Biochemist: The target is a phage protein, or possibly one domain of it: MGIRENQPNAYSLYESDGWEMLRVLPRDDGTFYLSNKGGMSDKHFKTSVTKDELAKMKRKHKLFRKEELQQQTTIDEFLF

The starting nanobody, numbered sequentially along its chain, is: EVQLVESGGGLVQAGGSLRLSCAASGFFIYDYQTYWYRQAPGKEREWVAAINTGGRIGYADSVKGRFTISRDNSKNTVYLQMNSLKPEDTAVYYCNVNEDDGGPDFEYYWGQGTQVTVSS

Modelled complex:
């Protein structure tokens, strides 16, 4: 007996081991609303960011979308 | 049928302990990152702890050292052992799973919650 939360266009960001760190909701004004799902330090976490800030956060904290992690597995198989 | 059922809540004196259970049916709990959240009256829902598919564990600072998350795959259940309880731990406790499959229909699946009340 559960409740499903469905948000079109929302997605999550994960560390390389699959740890969900952030949930991302794109807004109409071009910013992104962030939810802290994985215990990101308050020092680094912001609830609203620009596209450029989000890109910086992804690279600095090594965060990936689910499909990026799936593609990384495929790339690893080809490198042998 | 997919279900998550929380149990183990109740009334306890400050300093006491409770063990919460999040029992899954219709899917394997170890395939998903599982979370404990809580919501006190008049407050936003607060992340408490999580365990991922690989067994990595994380806690909110407010509960570190007092709460322990664990998983028993044979019982398809995730637990939250709560020790040294304080009145500020009073809340409805929820478990959920992240069912992100990379597709357009991203969903979290939430249980109905179990009440924990800590009296002073």
């Amino acid at each position: 007996m559960g409740i499903r939360e469905n948000q079109p266009n929302a997605y999550s960001l994960y560390e390389s081991d699959g740890w969900e760190m952030l949930r991302v909701l794109p807004r109409d004004d071009g910013t992104f609303y962030l939810s802290n799902k994985g215990g990101m330090s308050d020092k680094h976490f912001k609830t609203s960011v620009t596209k450029d800030e989000l890109a910086k956060m992804k690279r600095k904290h090594k965060l990936f979308r689910k499909e990026e992690l799936q593609q990384q597995t495929t790339i690893d198989e080809f490198l042998f | 049928e997919v279900q998550l059922v929380e149990s183990g809540g109740g009334l306890v004196q400050a300093g006491g302990s409770l063990r919460l259970s999040c029992a899954a049916s219709g899917f394997f709990i170890y395939d998903y990152q599982t979370y404990w959240y809580r919501q006190a009256p008049g407050k936003e829902r607060e992340w408490v702890a999580a365990i991922n598919t690989g067994g990595r564990i994380g806690y909110a600072d407010s509960v570190k050292g007092r709460f322990t998350i664990s998983r028993d795959n044979s019982k398809n259940t995730v637990y939250l052992q709560m020790n040294s309880l304080k009145p500020e731990d009073t809340a409805v406790y929820y478990c959920n799973v992240n069912e992100d499959d990379g597709g357009p229909d991203f969903e979290y699946y939430w249980g109905q919650g179990t009440q924990v009340t800590v009296s002073s």

Structural biologist: All structures and binding effects here are computed predictions rather than laboratory measurements.

Biochemist: The first round changes the nanobody's Gln33 to Asn, Gly103 to Tyr, Phe106 to Tyr and Tyr108 to Glu. How well does it bind?

Structural biologist: Better than before, the predictions say, so it becomes the current lead. In CDR3, Glu108 trades broad aromatic packing for a salt bridge to target Lys37, despite lying near the like-charged target Glu5. Tyr106 keeps packing against target Arg23 and adds hydrogen bonds to it and Glu20. Asn33 in CDR1 leaves target Trp19 but still bonds to Glu20, while Tyr103 only grazes Arg23. Better polar pairing may explain the gain, though no replacement is isolated.

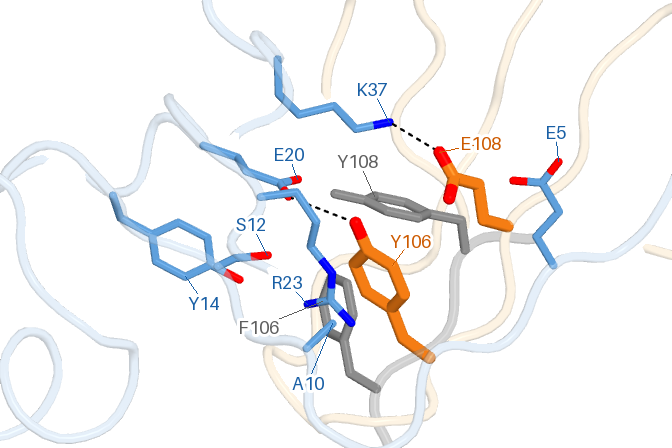
Tyr108 to Glu and Phe106 to Tyr near target Glu5, Glu20, Arg23 and Lys37, with old side chains gray, new ones orange and target residues blue. The close-ups each come from a single predicted structure, whose polar contacts are dashed; some don't hold up in repeat predictions, and the text doesn't count them.

Biochemist: Tighter or looser after Tyr35 to Asp, Arg56 to Lys, Tyr103 to Ala and Tyr106 to Arg?

Structural biologist: Looser in the prediction, with no reliable pose, so the current lead stands. There, Tyr35 and Tyr106 hydrogen-bond to target Glu20. Asp35 could bring like charges together at that residue, as could Arg106 at target Arg23.

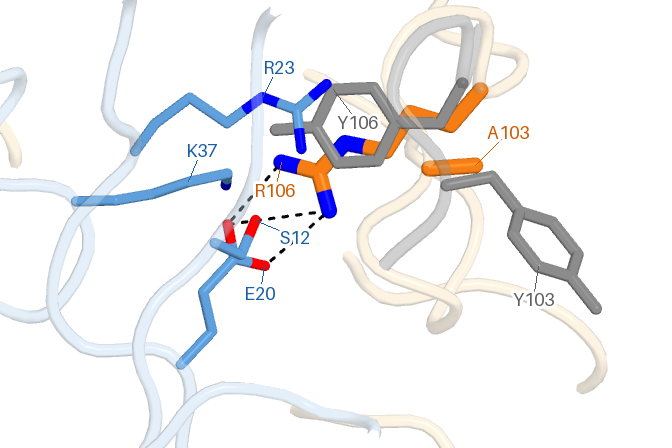
Tyr106 to Arg and Tyr103 to Ala, with target Ser12, Glu20, Arg23 and Lys37.

Biochemist: If I introduce Tyr35 to Leu, Asn52 to Pro and Tyr109 to Arg, does binding go down?

Structural biologist: Yes, predicted binding drops sharply, and we discard them. The pose is uncertain, but leucine cannot make Tyr35's hydrogen bond to target Glu20. Proline might distort CDR2 where Asn52 rests on target Trp19, and Arg109 could repel target Arg4, which Tyr109 lies against.

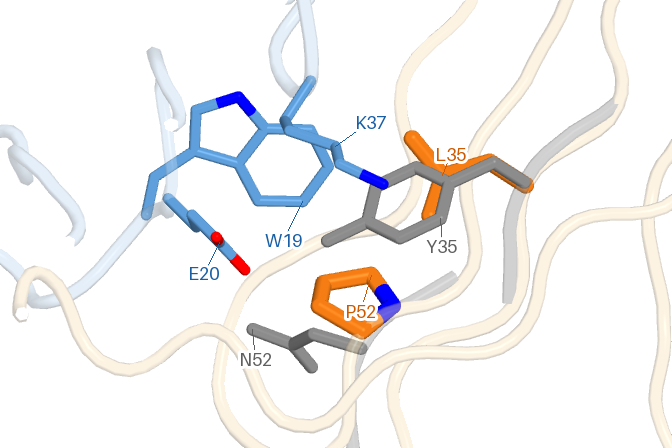
Tyr35 to Leu and Asn52 to Pro, laid onto the earlier pose beside target Trp19, Glu20 and Lys37.

Biochemist: Explain briefly how Ile57 to Thr and Gly58 to Arg change binding.

Structural biologist: They boost predicted binding and join the current lead. Both CDR2 positions previously just brushed target Trp19. Thr57 still does, but Arg58 lies against the ring and forms a salt bridge to target Glu15. Arginine suits an aromatic surface bordered by acid, making it the likelier contributor.

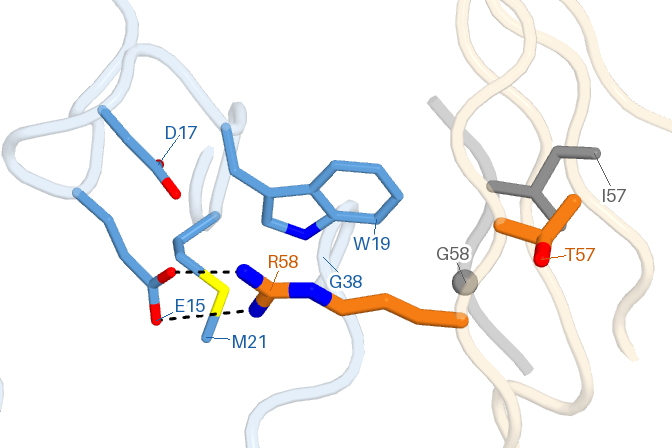
Gly58 to Arg and Ile57 to Thr, with target Glu15, Asp17 and Trp19.

Biochemist: Which way does affinity move with Glu99 to Trp, Asp101 to Leu and Pro104 to Asp?

Structural biologist: Steeply downward in the prediction, so the current lead stays. Glu99 and Asp101 contribute little contact, whereas Pro104 sits against target Pro8 and bonds through its backbone to target Arg23. The loop may change shape, but without a dependable pose the cause is unclear.

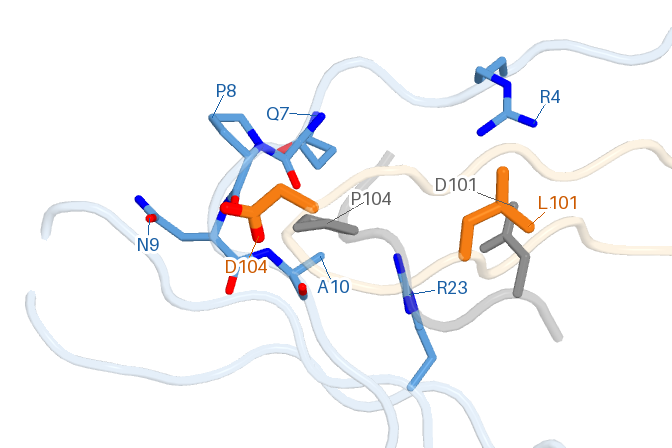
Pro104 to Asp and Asp101 to Leu, laid onto the earlier pose near target Pro8 and Arg23.

Biochemist: After Asn52 to Ser and Tyr106 to Phe, how well does it bind?

Structural biologist: Probably far less well; no convincing pose emerges, and neither is kept. Phenylalanine lacks the hydroxyl Tyr106 offers target Glu20, and serine gives target Trp19 less surface than Asn52. Still, the starting design docks with Phe106, so the hydroxyl alone is an incomplete explanation.

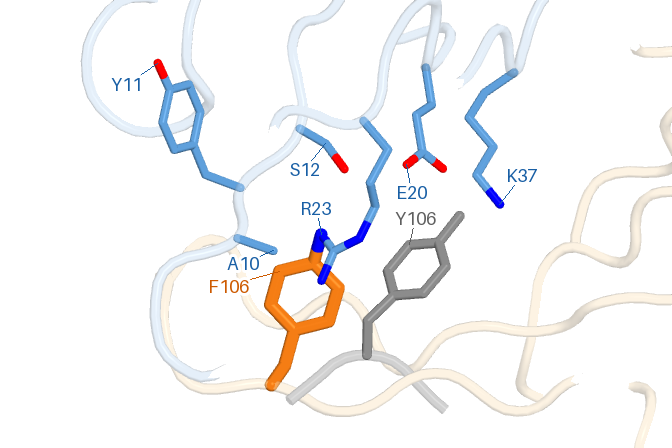
Tyr106 to Phe, with target Ser12, Glu20, Arg23 and Lys37.

Biochemist: Tighter or looser with Asn96 to Leu, Asp101 to Asn and Tyr109 to Ile?

Structural biologist: Looser, as modelled, so we keep the current lead. Leu96 cannot make Asn96's hydrogen bond to target Lys37. Ile109 only skims the target's N-terminus, where Tyr109 packs against Gly2, and position 101 stays peripheral. Bonds from Asn33 to target Glu20 and from Asn98 to Lys37 also vanish, suggesting a weakened polar network.

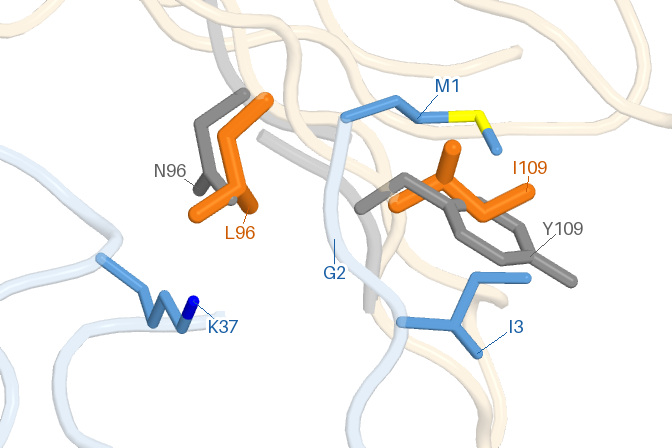
Tyr109 to Ile and Asn96 to Leu, with target Met1, Gly2, Ile3 and Lys37.

Biochemist: If I make Asn33 to Tyr, Pro104 to Trp and Tyr109 to His, does binding go down?

Structural biologist: Yes, predicted binding falls a long way, and the variant, which has no trustworthy pose, is dropped. Tyrosine may be too bulky where Asn33 bonds to target Glu20. Pro104's fit against target Pro8 and Tyr109's against Gly2 could also suffer.

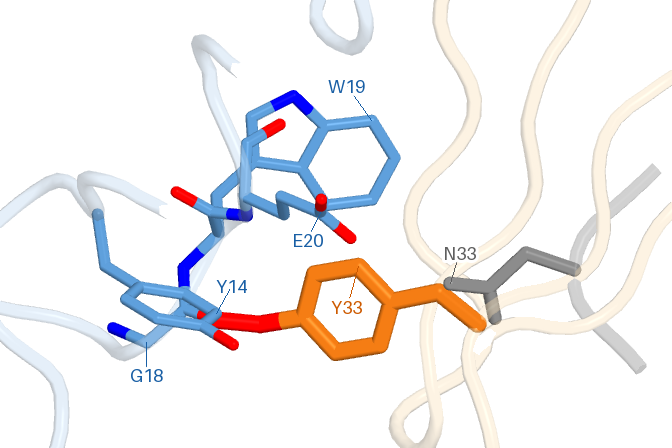
Asn33 to Tyr, with target Tyr14, Trp19 and Glu20.

Biochemist: How do Arg56 to Glu and Asp101 to Ala change binding?

Structural biologist: They leave predicted binding about as it is and are not adopted. Glu56 gives up the salt bridge to target Asp17 but still rests on Trp19, and Ala101 remains marginal. That bridge may be dispensable, or offset by new bonds from Tyr106 and Glu108 to target Arg23.

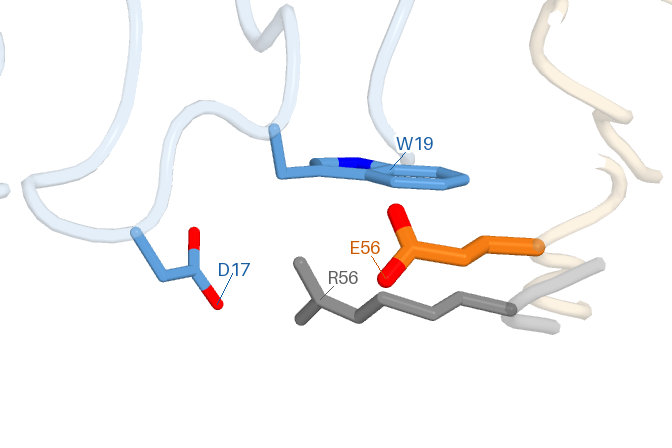
Arg56 to Glu, with target Asp17 and Trp19.

Biochemist: Where does affinity go with Asn33 to Tyr, Asn98 to Tyr and Glu108 to Tyr?

Structural biologist: Far downward in the prediction, with no credible pose, so the current lead holds. Rings replace the side chains that bond to target Glu20 and Lys37, and Glu108's salt bridge is no longer possible. The starting design accommodates Tyr108, so crowding at 33 or 98 seems more suspect.

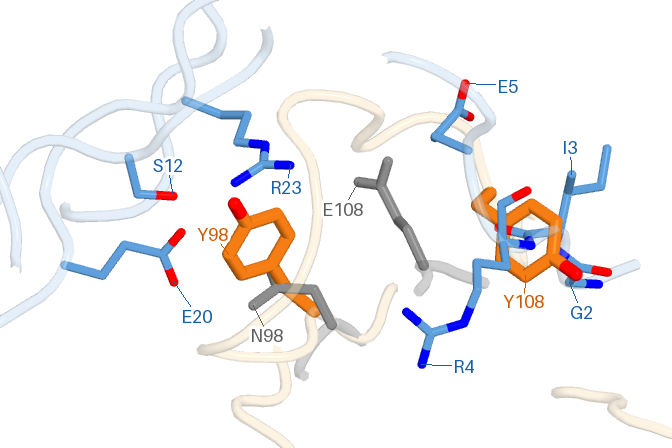
Glu108 to Tyr and Asn98 to Tyr, laid onto the earlier pose near target Glu5, Glu20 and Arg23.

Biochemist: How well does it bind after Arg58 to Met and Tyr109 to Asp?

Structural biologist: Probably much less well, and we set it aside. Methionine cannot form Arg58's salt bridge to target Glu15, and aspartate lacks the ring Tyr109 lays on target Gly2. Either could matter, but the variant cannot be placed reliably.

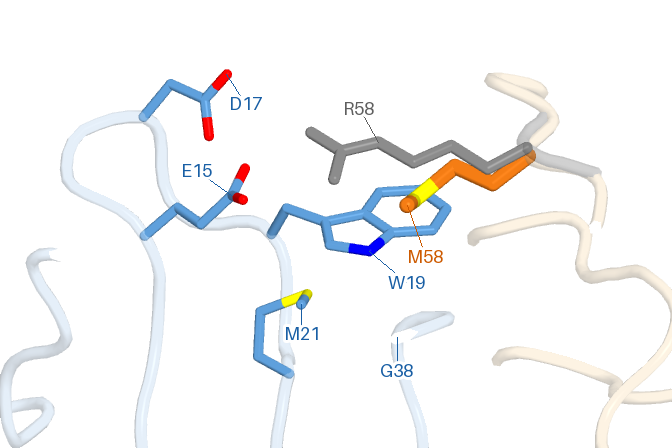
Arg58 to Met, laid onto the earlier pose beside target Glu15, Asp17 and Trp19.

Biochemist: Tighter or looser after Asp105 to Gly and Glu107 to Asp?

Structural biologist: Neither, really, by prediction, so the current lead is unchanged. Gly105 exchanges a salt bridge to target Arg4 for backbone hydrogen bonds with target Pro8 and Ala10. Asp107 preserves its position's bridge to Arg4. It looks like an even trade.

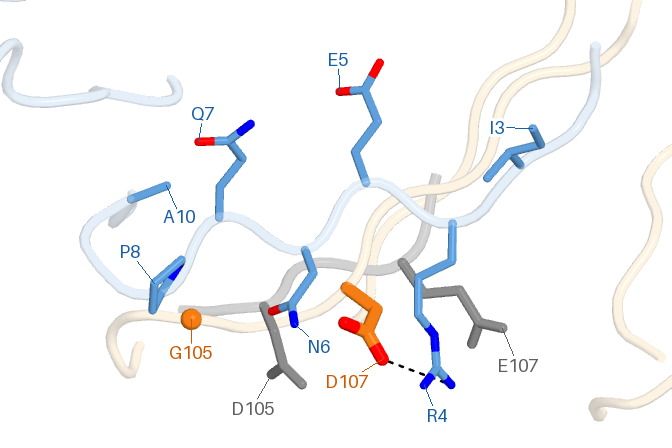
Asp105 to Gly and Glu107 to Asp, with target Arg4, Pro8 and Ala10.

Biochemist: If I introduce Arg56 to Lys, Asp100 to Gln and Tyr109 to Phe, does binding go down?

Structural biologist: No, predicted binding holds steady, though the pose shifts; these are not carried forward. Lys56 retains arginine's contacts with target Asp17 and Trp19. Gln100 loses a salt bridge to target Lys66 but also escapes the like charge of Glu20, which may balance out. Phe109 packs on target Arg4 instead of Gly2.

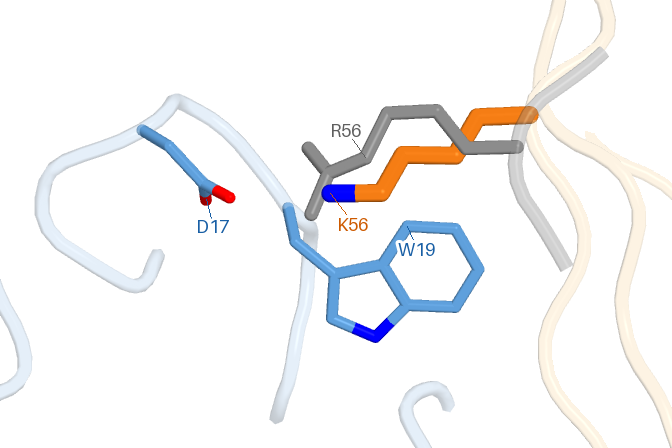
Arg56 to Lys, with target Asp17 and Trp19.

Biochemist: What do Pro104 to Ser and Asp105 to Gly do to binding?

Structural biologist: They boost it in the prediction, and both enter the current lead. Ser104 surrenders proline's packing on target Pro8 and its bond to Arg23. Gly105 again swaps the target Arg4 bridge for backbone pairing with Pro8, while Tyr109 settles onto Arg4. Gly105 brought no gain alongside Asp107, so the flexibility of this particular pair may be what helps.

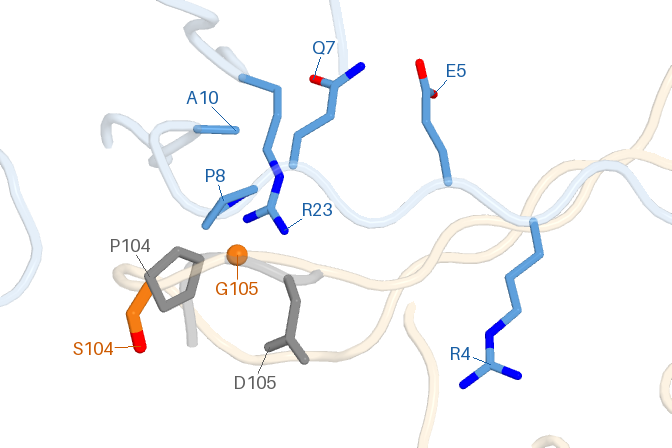
Pro104 to Ser and Asp105 to Gly, with target Arg4, Pro8, Ala10 and Arg23.

Biochemist: Which direction does affinity move with Thr34 to Gly, Asn52 to Asp and Glu99 to Arg?

Structural biologist: Upward, as computed, making this the current lead. Asp52 rests on target Trp19 just as asparagine does, and neither Gly34 nor Arg99 holds a steady contact. Elsewhere, Tyr37 gains a hydrogen bond to target Lys37, and Asn98 switches from that lysine to target Glu20. The replacements' own contacts do not explain the gain.

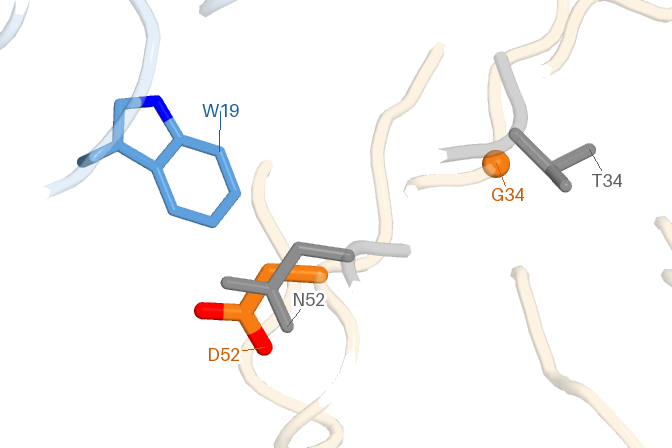
Asn52 to Asp and Thr34 to Gly, with target Trp19.

Biochemist: After Gly54 to Tyr, Asn98 to Gly and Asp101 to Tyr, how well does it bind?

Structural biologist: Probably better, and all three join the current lead. None touches the target consistently, and Gly98 forfeits the hydrogen bond to target Glu20. However, Asp100 now packs on target Tyr11 and bonds to the backbone of Ser12, while Arg56 reaches the backbone of target Asp17. The benefit may come indirectly, through loop shape.

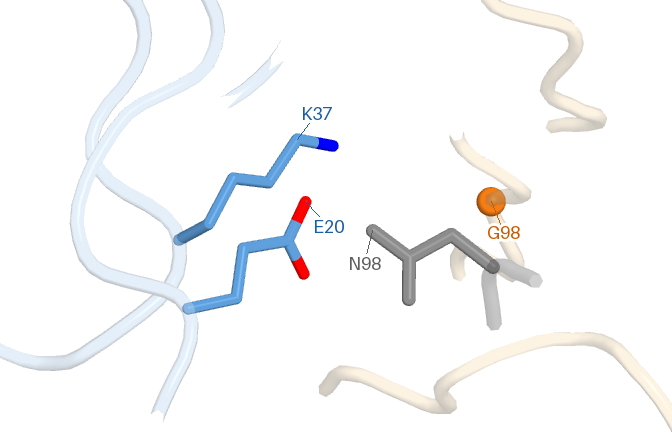
Asn98 to Gly, with target Glu20 and Lys37.

Biochemist: Tighter or looser with Asp52 to Thr, Arg58 to Asn, Asn96 to Gln and Tyr103 to Leu?

Structural biologist: Much looser in the prediction, so the current lead stays. Asn58 still touches target Trp19 and bonds to the backbone of Gly38, but loses the Glu15 salt bridge. Leu103 keeps target Glu67 yet loses tyrosine's packing on Arg65. Thr52 and Gln96 preserve their contacts, while the recent gains at Arg56 and Asp100 disappear. The missing bridge is a plausible cause among several.

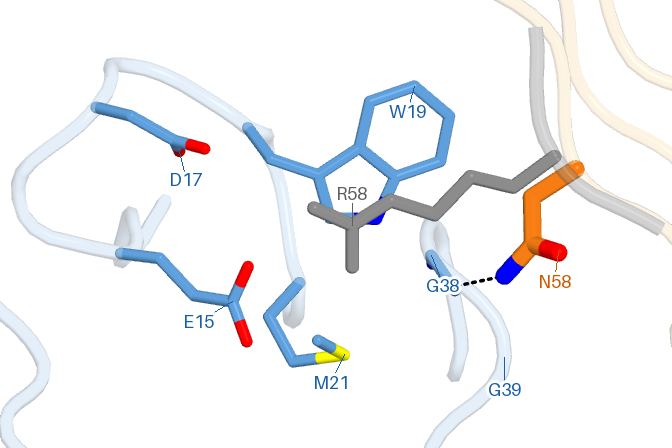
Arg58 to Asn, with target Glu15, Trp19 and Gly38.

Biochemist: Which design is best overall?

Structural biologist: The lead from round sixteen, predicted to bind far better than the start, with a confidently modelled interface: EVQLVESGGGLVQAGGSLRLSCAASGFFIYDYNGYWYRQAPGKEREWVAAIDTYGRTRYADSVKGRFTISRDNSKNTVYLQMNSLKPEDTAVYYCNVGRDYGYSGYEEYWGQGTQVTVSS

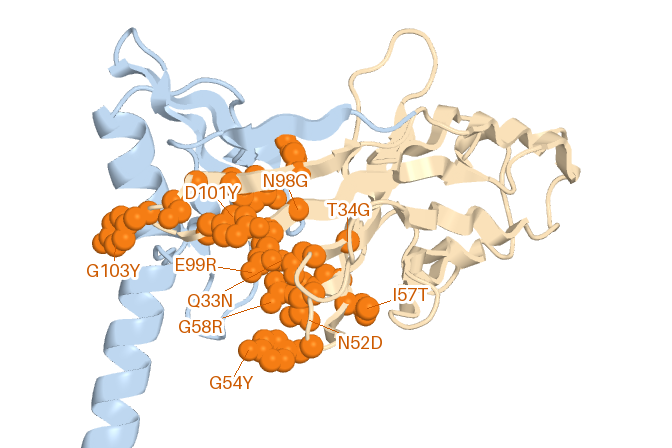
The whole final complex, with the target pale blue, the binder pale orange and side chains that differ from the start as orange spheres.

Biochemist: So what does this target want from a binder?

Structural biologist: The predictions favor covering target Trp19 with binder Ala50, Asp52, Arg56 and Arg58, the last also pairing with target Glu15. The charge at 56 appears negotiable. Target Glu20 suits hydrogen-bond donors at binder Asn33 and Tyr35, while target Lys37 suits polar Asn96 and packing from Tyr35 and framework Trp47.

In CDR3, they favor acids at 107, for target Arg4, and 108, for target Arg23 and Lys37, with aromatic rings at 103, 106 and 109. Asp100 sits against target Tyr11, Ser12 and Tyr14. Small residues at 104 and 105 may help the backbone of binder Tyr106, Glu108 and Trp110 pair with the target strand running from Ile3 to Gln7.

They argue against a bulky ring at 33, replacing Tyr35 or Arg58, and nonaromatic residues at 109. Those replacements all come in combinations, so each warning remains an inference.